# Fitting a nanobody to a DUF695 domain

This site on a DUF695 domain-containing protein from Campylobacterales poses a mixed chemical problem. Its strands, loops and helices place hydrophobic side chains among acids, amides and exposed backbone, so a binder has to cover the greasy parts without leaving polar groups buried and unpaired.

Target sequence: MEEKWYLENTGNINQMLRVRDDIDLPQTMREFPHLVLINHDFHASDDIMFPDASCIAFFTVFENNHLEALEEENSAALLAVDICEGLMQFYLYSKDPEKTIYDCIEFLKSNELYKCSFEIIKNDKGERLNNLI

Starting nanobody (VHH): QVQLVESGGGLVQPGGSLRLSCVDSRSSSRVLRMNWYRQAPGKERELVAALLDNGGANYADSVKGRFTISRDNAKNTVYLQMRDLKPEDTAVYYCNLIEGPGFEQTPWGQGTQVTVSS

Here is the predicted structure of the unmutated complex.
């Protein structure tokens, strides 16, 4: 089975966590030890728990056009996307996190609607992601 | 194009049971998660039950132990079995789905009214 993603059951009805299922996570985390978190805050309420279709479409383009390119050039790998209570977080593991953030900012700067913030956790080696799954 | 139809609501006494249905009349799509929401008069819509495509089910605290979400893949139907119904369960109940590959929500249907009254 070659499904790229699976939904992790976190026990939280207000969370949707998808995790890579087509990749050796331990080996990938050793090769790309530095975590870049890409964060997008969205408005969530009981009526609007998850991002709307336009937001999803934008970030799908970001994943397919930019983040997949980083993985193809062996620079970084997107291992999880966590949507929980108004926060969308991309777990992007990298060899050179400062360069990776610079490249992501260049892609995202043309967008005026879906603002992101960035965090680097050097030498995370999968710790943050492993605490989620 | 996307048309989810909720049914099965009605008037029931406290302590009673109802089973709601959500029929997806579309051709095939990848359904990753199925949700039931409810909206009481004057309140926001709230998420009460979710079923993941791998079979995991999660519930709001207010309905845990009383409601069960399930799916019949052959009928493209999602169910909400409600037991031990209480007046605070009175609401219009809506379903929606999360679909792949983009993890998009389906639009709201008209819902089905559940009224719990002595």
């Amino acid at each position: 089975m070659e499904e790229k993603w699976y939904l992790e059951n976190t026990g939280n009805i207000n969370q949707m966590l998808r995790v890579r299922d087509d990749i050796d996570l331990p080996q990938t985390m050793r090769e790309f030890p530095h975590l870049v978190l890409i964060n997008h805050d969205f408005h969530a309420s009981d009526d609007i728990m998850f991002p709307d279709a336009s937001c999803i479409a934008f970030f799908t383009v970001f994943e397919n056009n930019h983040l997949e390119a980083l993985e193809e050039e062996n620079s970084a790998a997107l291992l999880a996307v966590d949507i929980c209570e108004g926060l969308m977080q991309f777990y992007l593991y990298s060899k050179d996190p400062e360069k990776t953030i610079y490249d992501c900012i260049e892609f995202l700067k043309s967008n005026e609607l879906y603002k992101c913030s960035f965090e680097i956790i050097k030498n995370d080696k999968g710790e943050r992601l492993n605490n989620l799954i | 194009q996307v048309q989810l139809v909720e049914s099965g609501g009605g008037l029931v006494q406290p302590g009673g049971s109802l089973r709601l249905s959500c029929v997806d009349s579309r051709s095939s799509s990848r359904v990753l998660r199925m949700n039931w929401y409810r909206q009481a008069p004057g309140k926001e819509r709230e998420l009460v039950a979710a079923l993941l495509d791998n079979g995991g089910a999660n519930y709001a605290d207010s309905v845990k132990g009383r409601f069960t979400i399930s799916r019949d893949n052959a009928k493209n139907t999602v169910y909400l079995q409600m037991r031990d119904l209480k007046p605070e369960d009175t609401a219009v109940y809506y379903c929606n789905l999360i679909e792949g590959p983009g993890f998009e929500q389906t639009p709201w249907g008209q819902g089905t009214q559940v009224t719990v009254s002595s």

Every structure and outcome here is a computational prediction, with no experimental check. Numbering runs sequentially along each chain and follows no antibody scheme. Each step mutates the current lead, meaning the best nanobody so far.

## Step 1: Q105Y

Binder Q105, in CDR3, rests against target F50. The tyrosine variant is predicted to perform on par with the starting design. The ring keeps F50 and reaches target I48, while binder Y37 and W108 also meet that loop. The added contact brings no clear benefit, and Q105 stays.

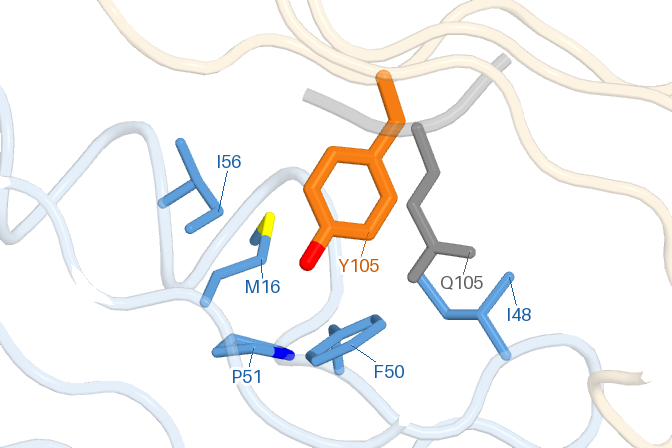
Q105Y, with the old side chain in gray, the new one in orange, and target M16, I48, F50, P51 and I56 in blue. The close-ups each come from a single predicted structure, whose polar contacts are dashed; the text counts only contacts that most of the models share.

## Step 2: S28T

Binder S28, in CDR1, has no consistent partner on the target. With threonine there, the nanobody is expected to bind as before. T28 also stays clear of the target, which probably explains why an extra methyl matters so little, even though binder N54 gains a hydrogen bond to the backbone of target L7. The mutation is not kept.

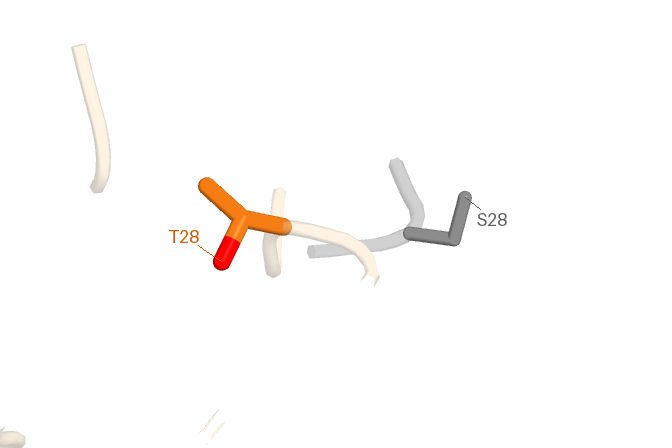
S28T, with no target residue near enough to show.

## Step 3: N58Y+Y59F

In CDR2, binder N58 hydrogen-bonds to target N9 and lies against G11 and I13, while binder Y59 only grazes I13. With both mutations, predicted binding is far weaker. The complex has no reliable modelled arrangement, so there are no new contacts to read. A ring at 58 may be too bulky for this target loop, but the lost hydroxyl at 59 could also matter. Both are dropped.

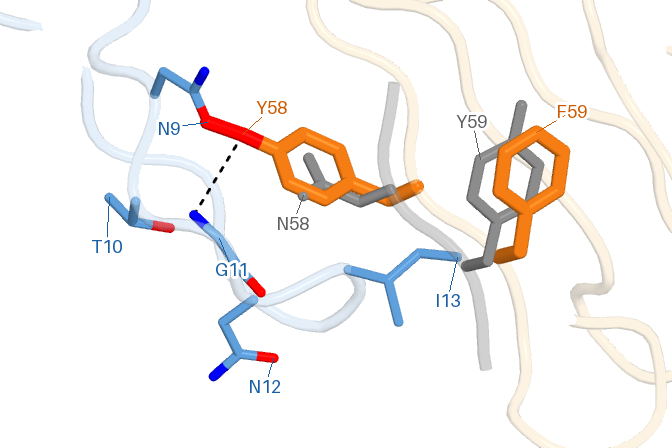
N58Y+Y59F beside the target stretch from N9 to I13.

## Step 4: V31P+R33L

In CDR1, binder V31 makes no lasting target contact, whereas R33 hydrogen-bonds to the backbone of target I13 and Q15 and leans on F50. The pair is computed to be strongly unfavorable, and the nanobody can no longer be placed with confidence. Leucine cannot replace arginine's side-chain hydrogen bonds, and proline may distort the loop. Either could be responsible, and neither is kept.

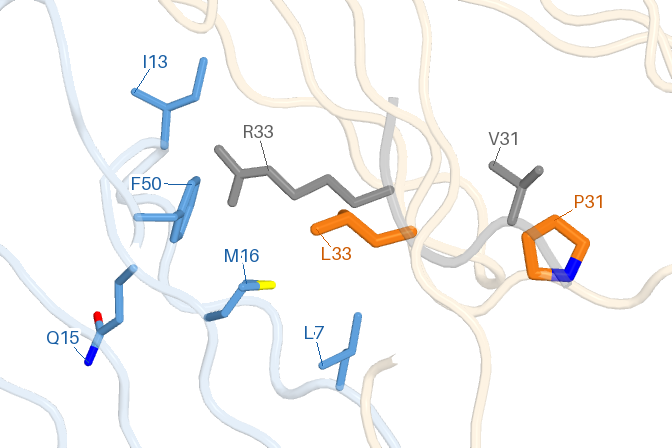
V31P+R33L with target L7, I13, Q15, M16 and F50.

## Step 5: R33V+Q105L

This step replaces the backbone-binding R33 together with Q105, both binder residues that touch target F50. The prediction points to a much worse binder, again without a dependable binding geometry. Losing R33 is the common thread with step 4 and the natural suspect, although neither step changes it alone. The starting design remains the current lead.

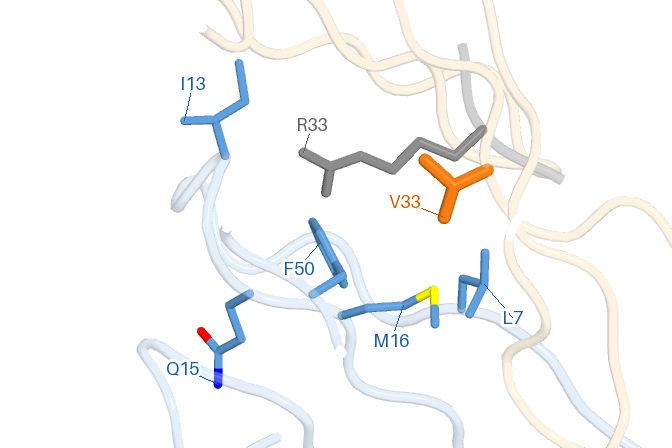
R33V with target L7, I13, Q15, M16 and F50.

## Step 6: L32M

Binder L32, in CDR1, sits against L7 on a target strand. If tested, the methionine variant should come out ahead of the current lead. M32 still touches L7, and the backbone of binder P101 gains a hydrogen bond to target R18. A flexible, unbranched side chain may let the neighboring loops settle more comfortably against the strands. L32M is carried forward.

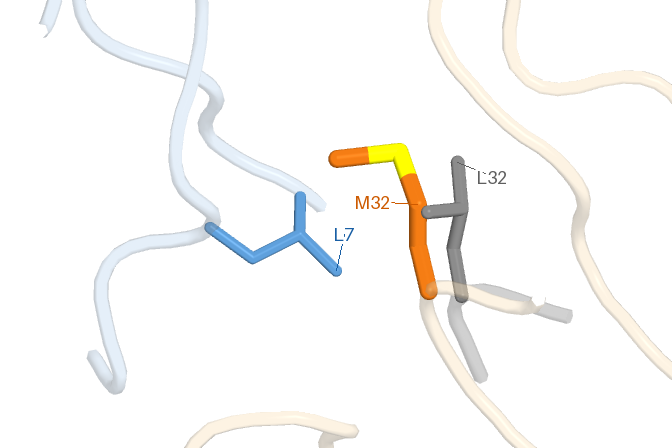
L32M next to target L7.

## Step 7: Q105P

In the current lead, binder Q105 only brushes target F50 and P51. The proline variant performs about as well as that lead in the prediction. P105 meets target A53, but the bond from binder P101 to target R18 disappears, as does packing of binder R33 on target M16 and binder L47 on target F50. The gain and losses may cancel, and Q105 stays.

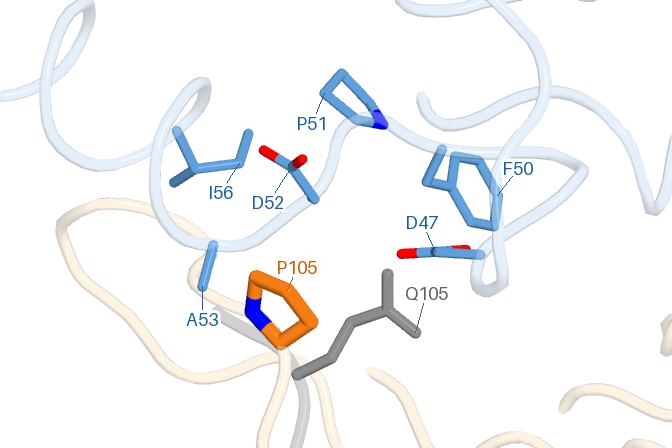
Q105P with target D47, F50, P51, D52, A53 and I56.

## Step 8: R30K

Binder R30, in CDR1, forms a salt bridge with target E3 in the starting design but has no stable contact in the current lead. With lysine, modelled binding is essentially unchanged. K30 finds no steady partner either, so this looks like an exchange of one loose positive charge for another. R30 is retained.

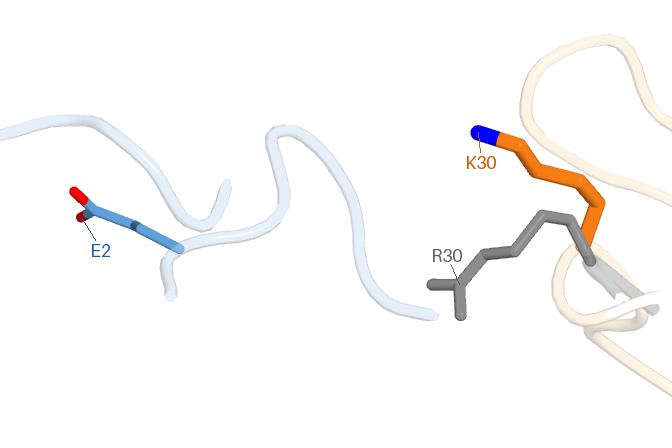
R30K near target E2.

## Step 9: M32I

Binder M32 lies against target L7. Changed to isoleucine, it gives a nanobody expected to bind much less strongly. I32 still reaches L7, and binder L47 loses target F50, which hardly explains so large a drop. One possibility is that isoleucine's branch at the beta carbon crowds the backbone beside binder R33. Methionine stays.

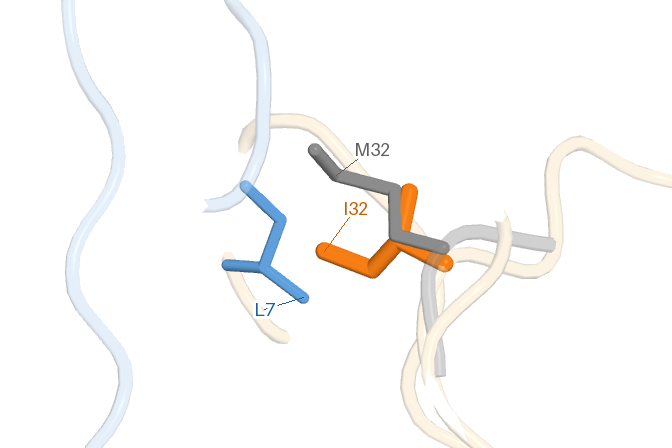
M32I next to target L7.

## Step 10: N58L+G102Y

Binder N58 hydrogen-bonds to target N9 and touches G11 and I13, while binder G102, in CDR3, skims target I56 and T60. The computed effect of the pair is favorable.

L58 gives up the hydrogen bond but still covers G11 and I13. Y102 lies along the target's helical T60, E63 and N64 and hydrogen-bonds to N64. Binder R30 also engages target E3 and the W5 backbone, although binder R33 loses target F50. Tyrosine plausibly fills space that glycine leaves empty, with a hydroxyl suited to this polar surface, but its contribution cannot be separated from leucine's. Both enter the current lead.

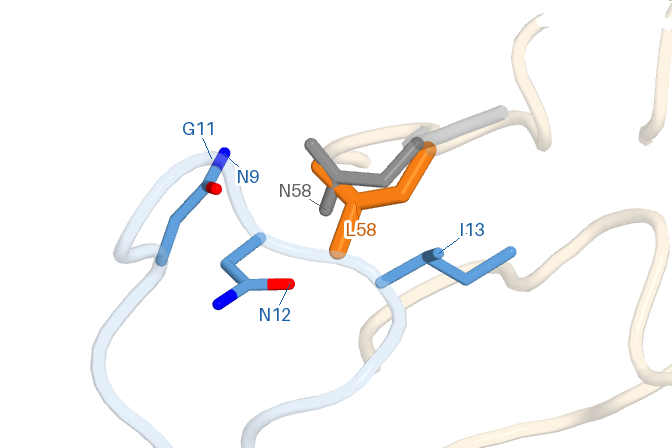
N58L with target N9, G11, N12 and I13.

## Step 11: G56D

Binder G56, in CDR2, makes only glancing contact with target N9. Aspartate is predicted to be a neutral change. D56 hydrogen-bonds to N9, and the binder framework adds contacts with target D46 and D47, but binder M32, Y102 and F103 each lose some packing. An exposed hydrogen bond may also earn little because it replaces bonds to water. G56 stays.

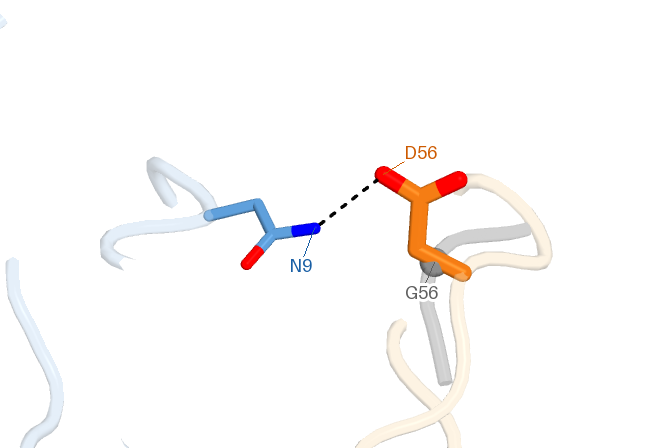
G56D next to target N9.

## Step 12: Q105P

Binder Q105 still sits at the fringe of target F50 and P51, now in a nanobody carrying L58 and Y102. In a test, this proline variant should finish ahead of the current lead.

P105 meets target A53, as in step 7. This time binder R33 regains target F50 and binder L52 reaches target L7, though a few other contacts fall away. Proline restricts the backbone, which may be more useful once Y102 rests on the helix. A neutral mutation can evidently behave differently in a new background. Q105P is carried forward.

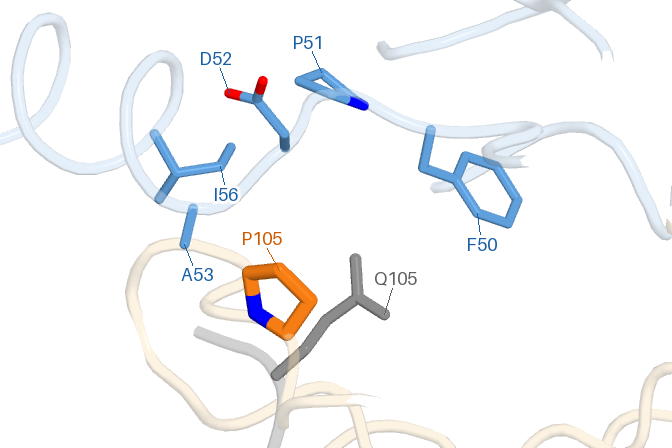
Q105P with target F50, P51, D52, A53 and I56.

## Step 13: R30G+P101V

Binder R30 now forms a salt bridge with target E3 and a hydrogen bond to the W5 backbone. Binder P101 rests on W5 and bonds through its backbone to target R18. The double variant is predicted to perform worse than the current lead.

G30 loses the arginine's contacts, V101 preserves the proline's, and binder Y102 packs less against target N64. The missing arginine is the more visible explanation, but a looser CDR3 could contribute. Neither mutation is kept.

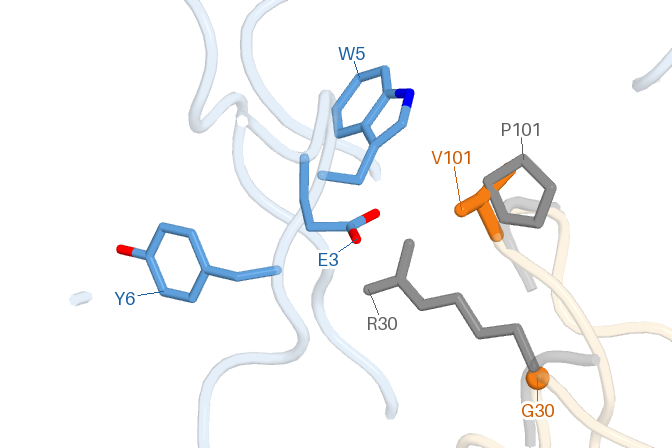
R30G+P101V with target E3, W5 and Y6.

## Step 14: G56D+E99L

Binder G56 lightly touches target N9, and binder E99, in CDR3, has no persistent target contact. With both mutations, the nanobody is expected to bind more readily.

D56 hydrogen-bonds to N9, L99 has no steady partner, and binder E104 loses target I56, so the contacts do not explain the gain well. Removing a negative charge near an acidic target might help. G56D alone is neutral in step 11, but that lead lacks P105, so E99L cannot take sole credit. Both are carried forward.

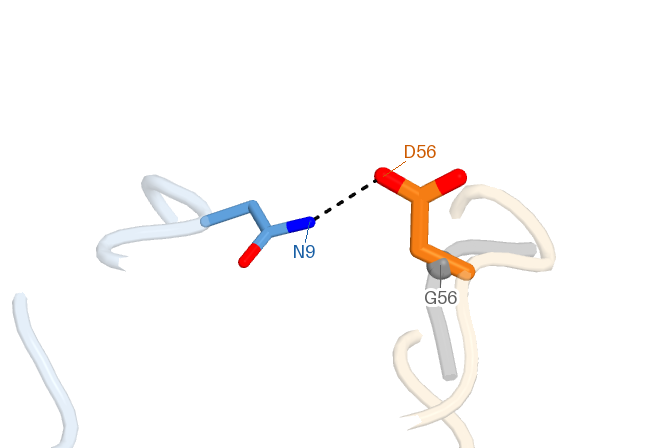
G56D beside target N9.

## Step 15: D56Q+P105Q

Binder D56 hydrogen-bonds to target N9, and binder P105 nestles against target A53 and I56. Glutamine at both positions gives a poorer binder in the prediction. Q56 keeps the N9 bond, while Q105 trades the helix packing for a hydrogen bond to the backbone of target P51, and binder R33 loses target F50. Undoing step 12 would fit this result, though D56Q may share the cost. The current lead is unchanged.

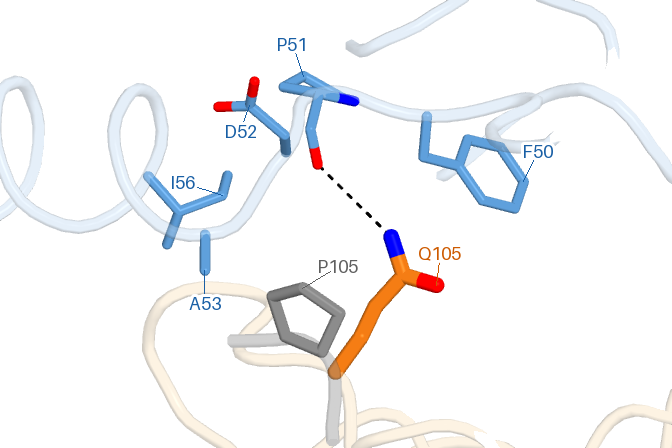
P105Q with target F50, P51, D52, A53 and I56.

## Step 16: L58G+F103Y

Binder L58 covers target G11 and I13, and binder F103, in CDR3, sits among target L7, M16, L17, R18 and I83. If tested, this pair should fall far behind the current lead.

G58 scarcely reaches the target, and Y103 hydrogen-bonds to the backbone of target M16, L17, R18 and V81. The nanobody shifts, and its R30 loses target E3 and W5. Satisfying a hydroxyl in this largely hydrophobic patch may displace the binder, while glycine removes support from CDR2. Both are discarded.

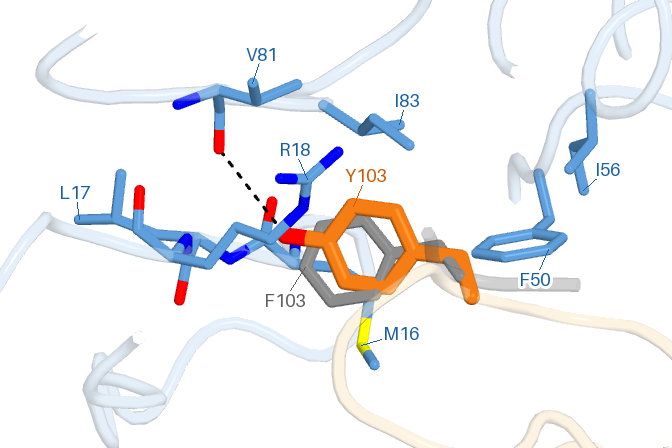
F103Y among target M16, L17, R18, F50, I56, V81 and I83.

## Step 17: D56Q+P101K

Binder D56 bonds to target N9, while binder P101 lies on target W5 and bonds to R18. This variant's predicted performance is far below that of the current lead.

The N9 and R18 bonds survive, but K101 leaves W5 for target E2. Binder R30, M32 and R45 lose contacts with target W5, L7 and D47, respectively. A long, charged lysine probably covers tryptophan less well here than compact proline or valine, although D56Q is never tried alone and may contribute. Neither is kept.

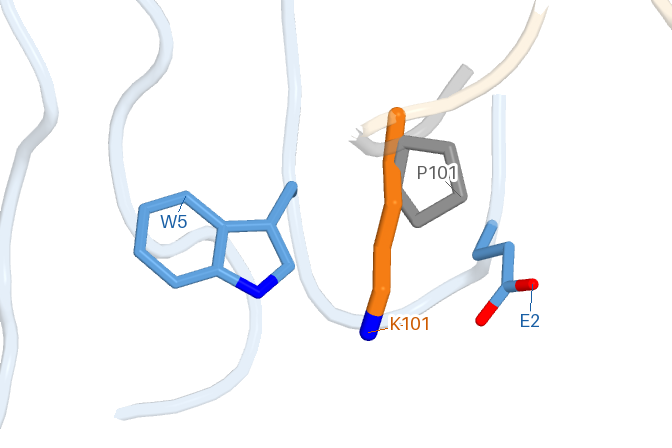
P101K with target E2 and W5.

## Step 18: M32F

Binder M32 contacts target L7. With phenylalanine, the nanobody is expected to bind about as well as before. F32 touches target W5, L7 and R18, and binder Y37 reaches target M49, without a clear advantage. Tolerance of a ring suggests that isoleucine's problem in step 9 is shape rather than size. M32 stays.

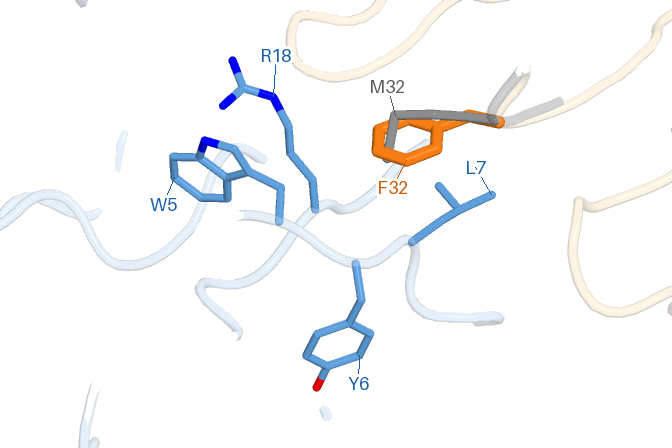
M32F with target W5, Y6, L7 and R18.

## The resulting design and what the target wants

The best design overall is the lead from step 14, L32M+G56D+N58L+E99L+G102Y+Q105P. It is predicted to be a far better binder than the start, with a confidently modelled interface.

Final sequence: QVQLVESGGGLVQPGGSLRLSCVDSRSSSRVMRMNWYRQAPGKERELVAALLDNGDALYADSVKGRFTISRDNAKNTVYLQMRDLKPEDTAVYYCNLILGPYFEPTPWGQGTQVTVSS

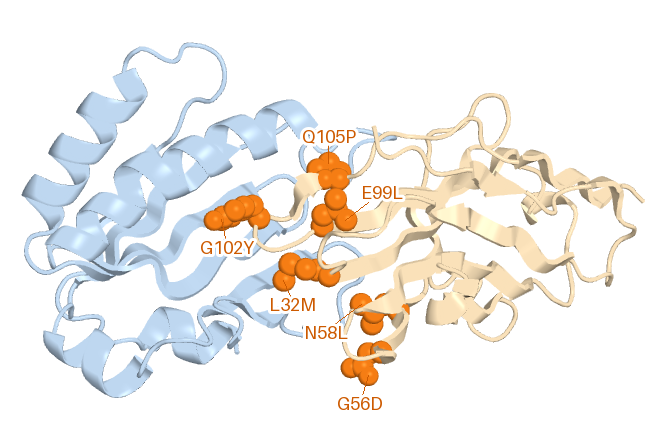
The whole final complex, with the target in pale blue, the binder in pale orange and the side chains that differ from the start as orange spheres.

The predictions favor a hydrophobic center on the target's strands. Binder F103 sits among target L7, M16 and I83, with binder I98 on M16 and a compact P101 on target W5. Binder position 32 does best against L7 with methionine or phenylalanine. Binder L47, A50 and L58 gather around target I13, while the helical surface is met by a polar aromatic at binder 102 and, in that background, proline at 105.

Around this center, the favored design places polar groups where they have partners. Binder R33 bonds to the backbone of target I13 and Q15, binder R30 pairs with target E3, and binder D56 bonds to target N9. That aspartate is favored together with an uncharged leucine at binder 99.

The clearest thing the predictions argue against is isoleucine at binder 32. They also disfavor combinations that remove either CDR1 arginine, put tyrosine or glycine at 58, add a hydroxyl at 103, place lysine at 101 or use glutamine at 56, though each of those warnings comes from paired mutations. Extra contacts alone often leave predicted binding unchanged, so judge a mutation by what happens across the whole interface.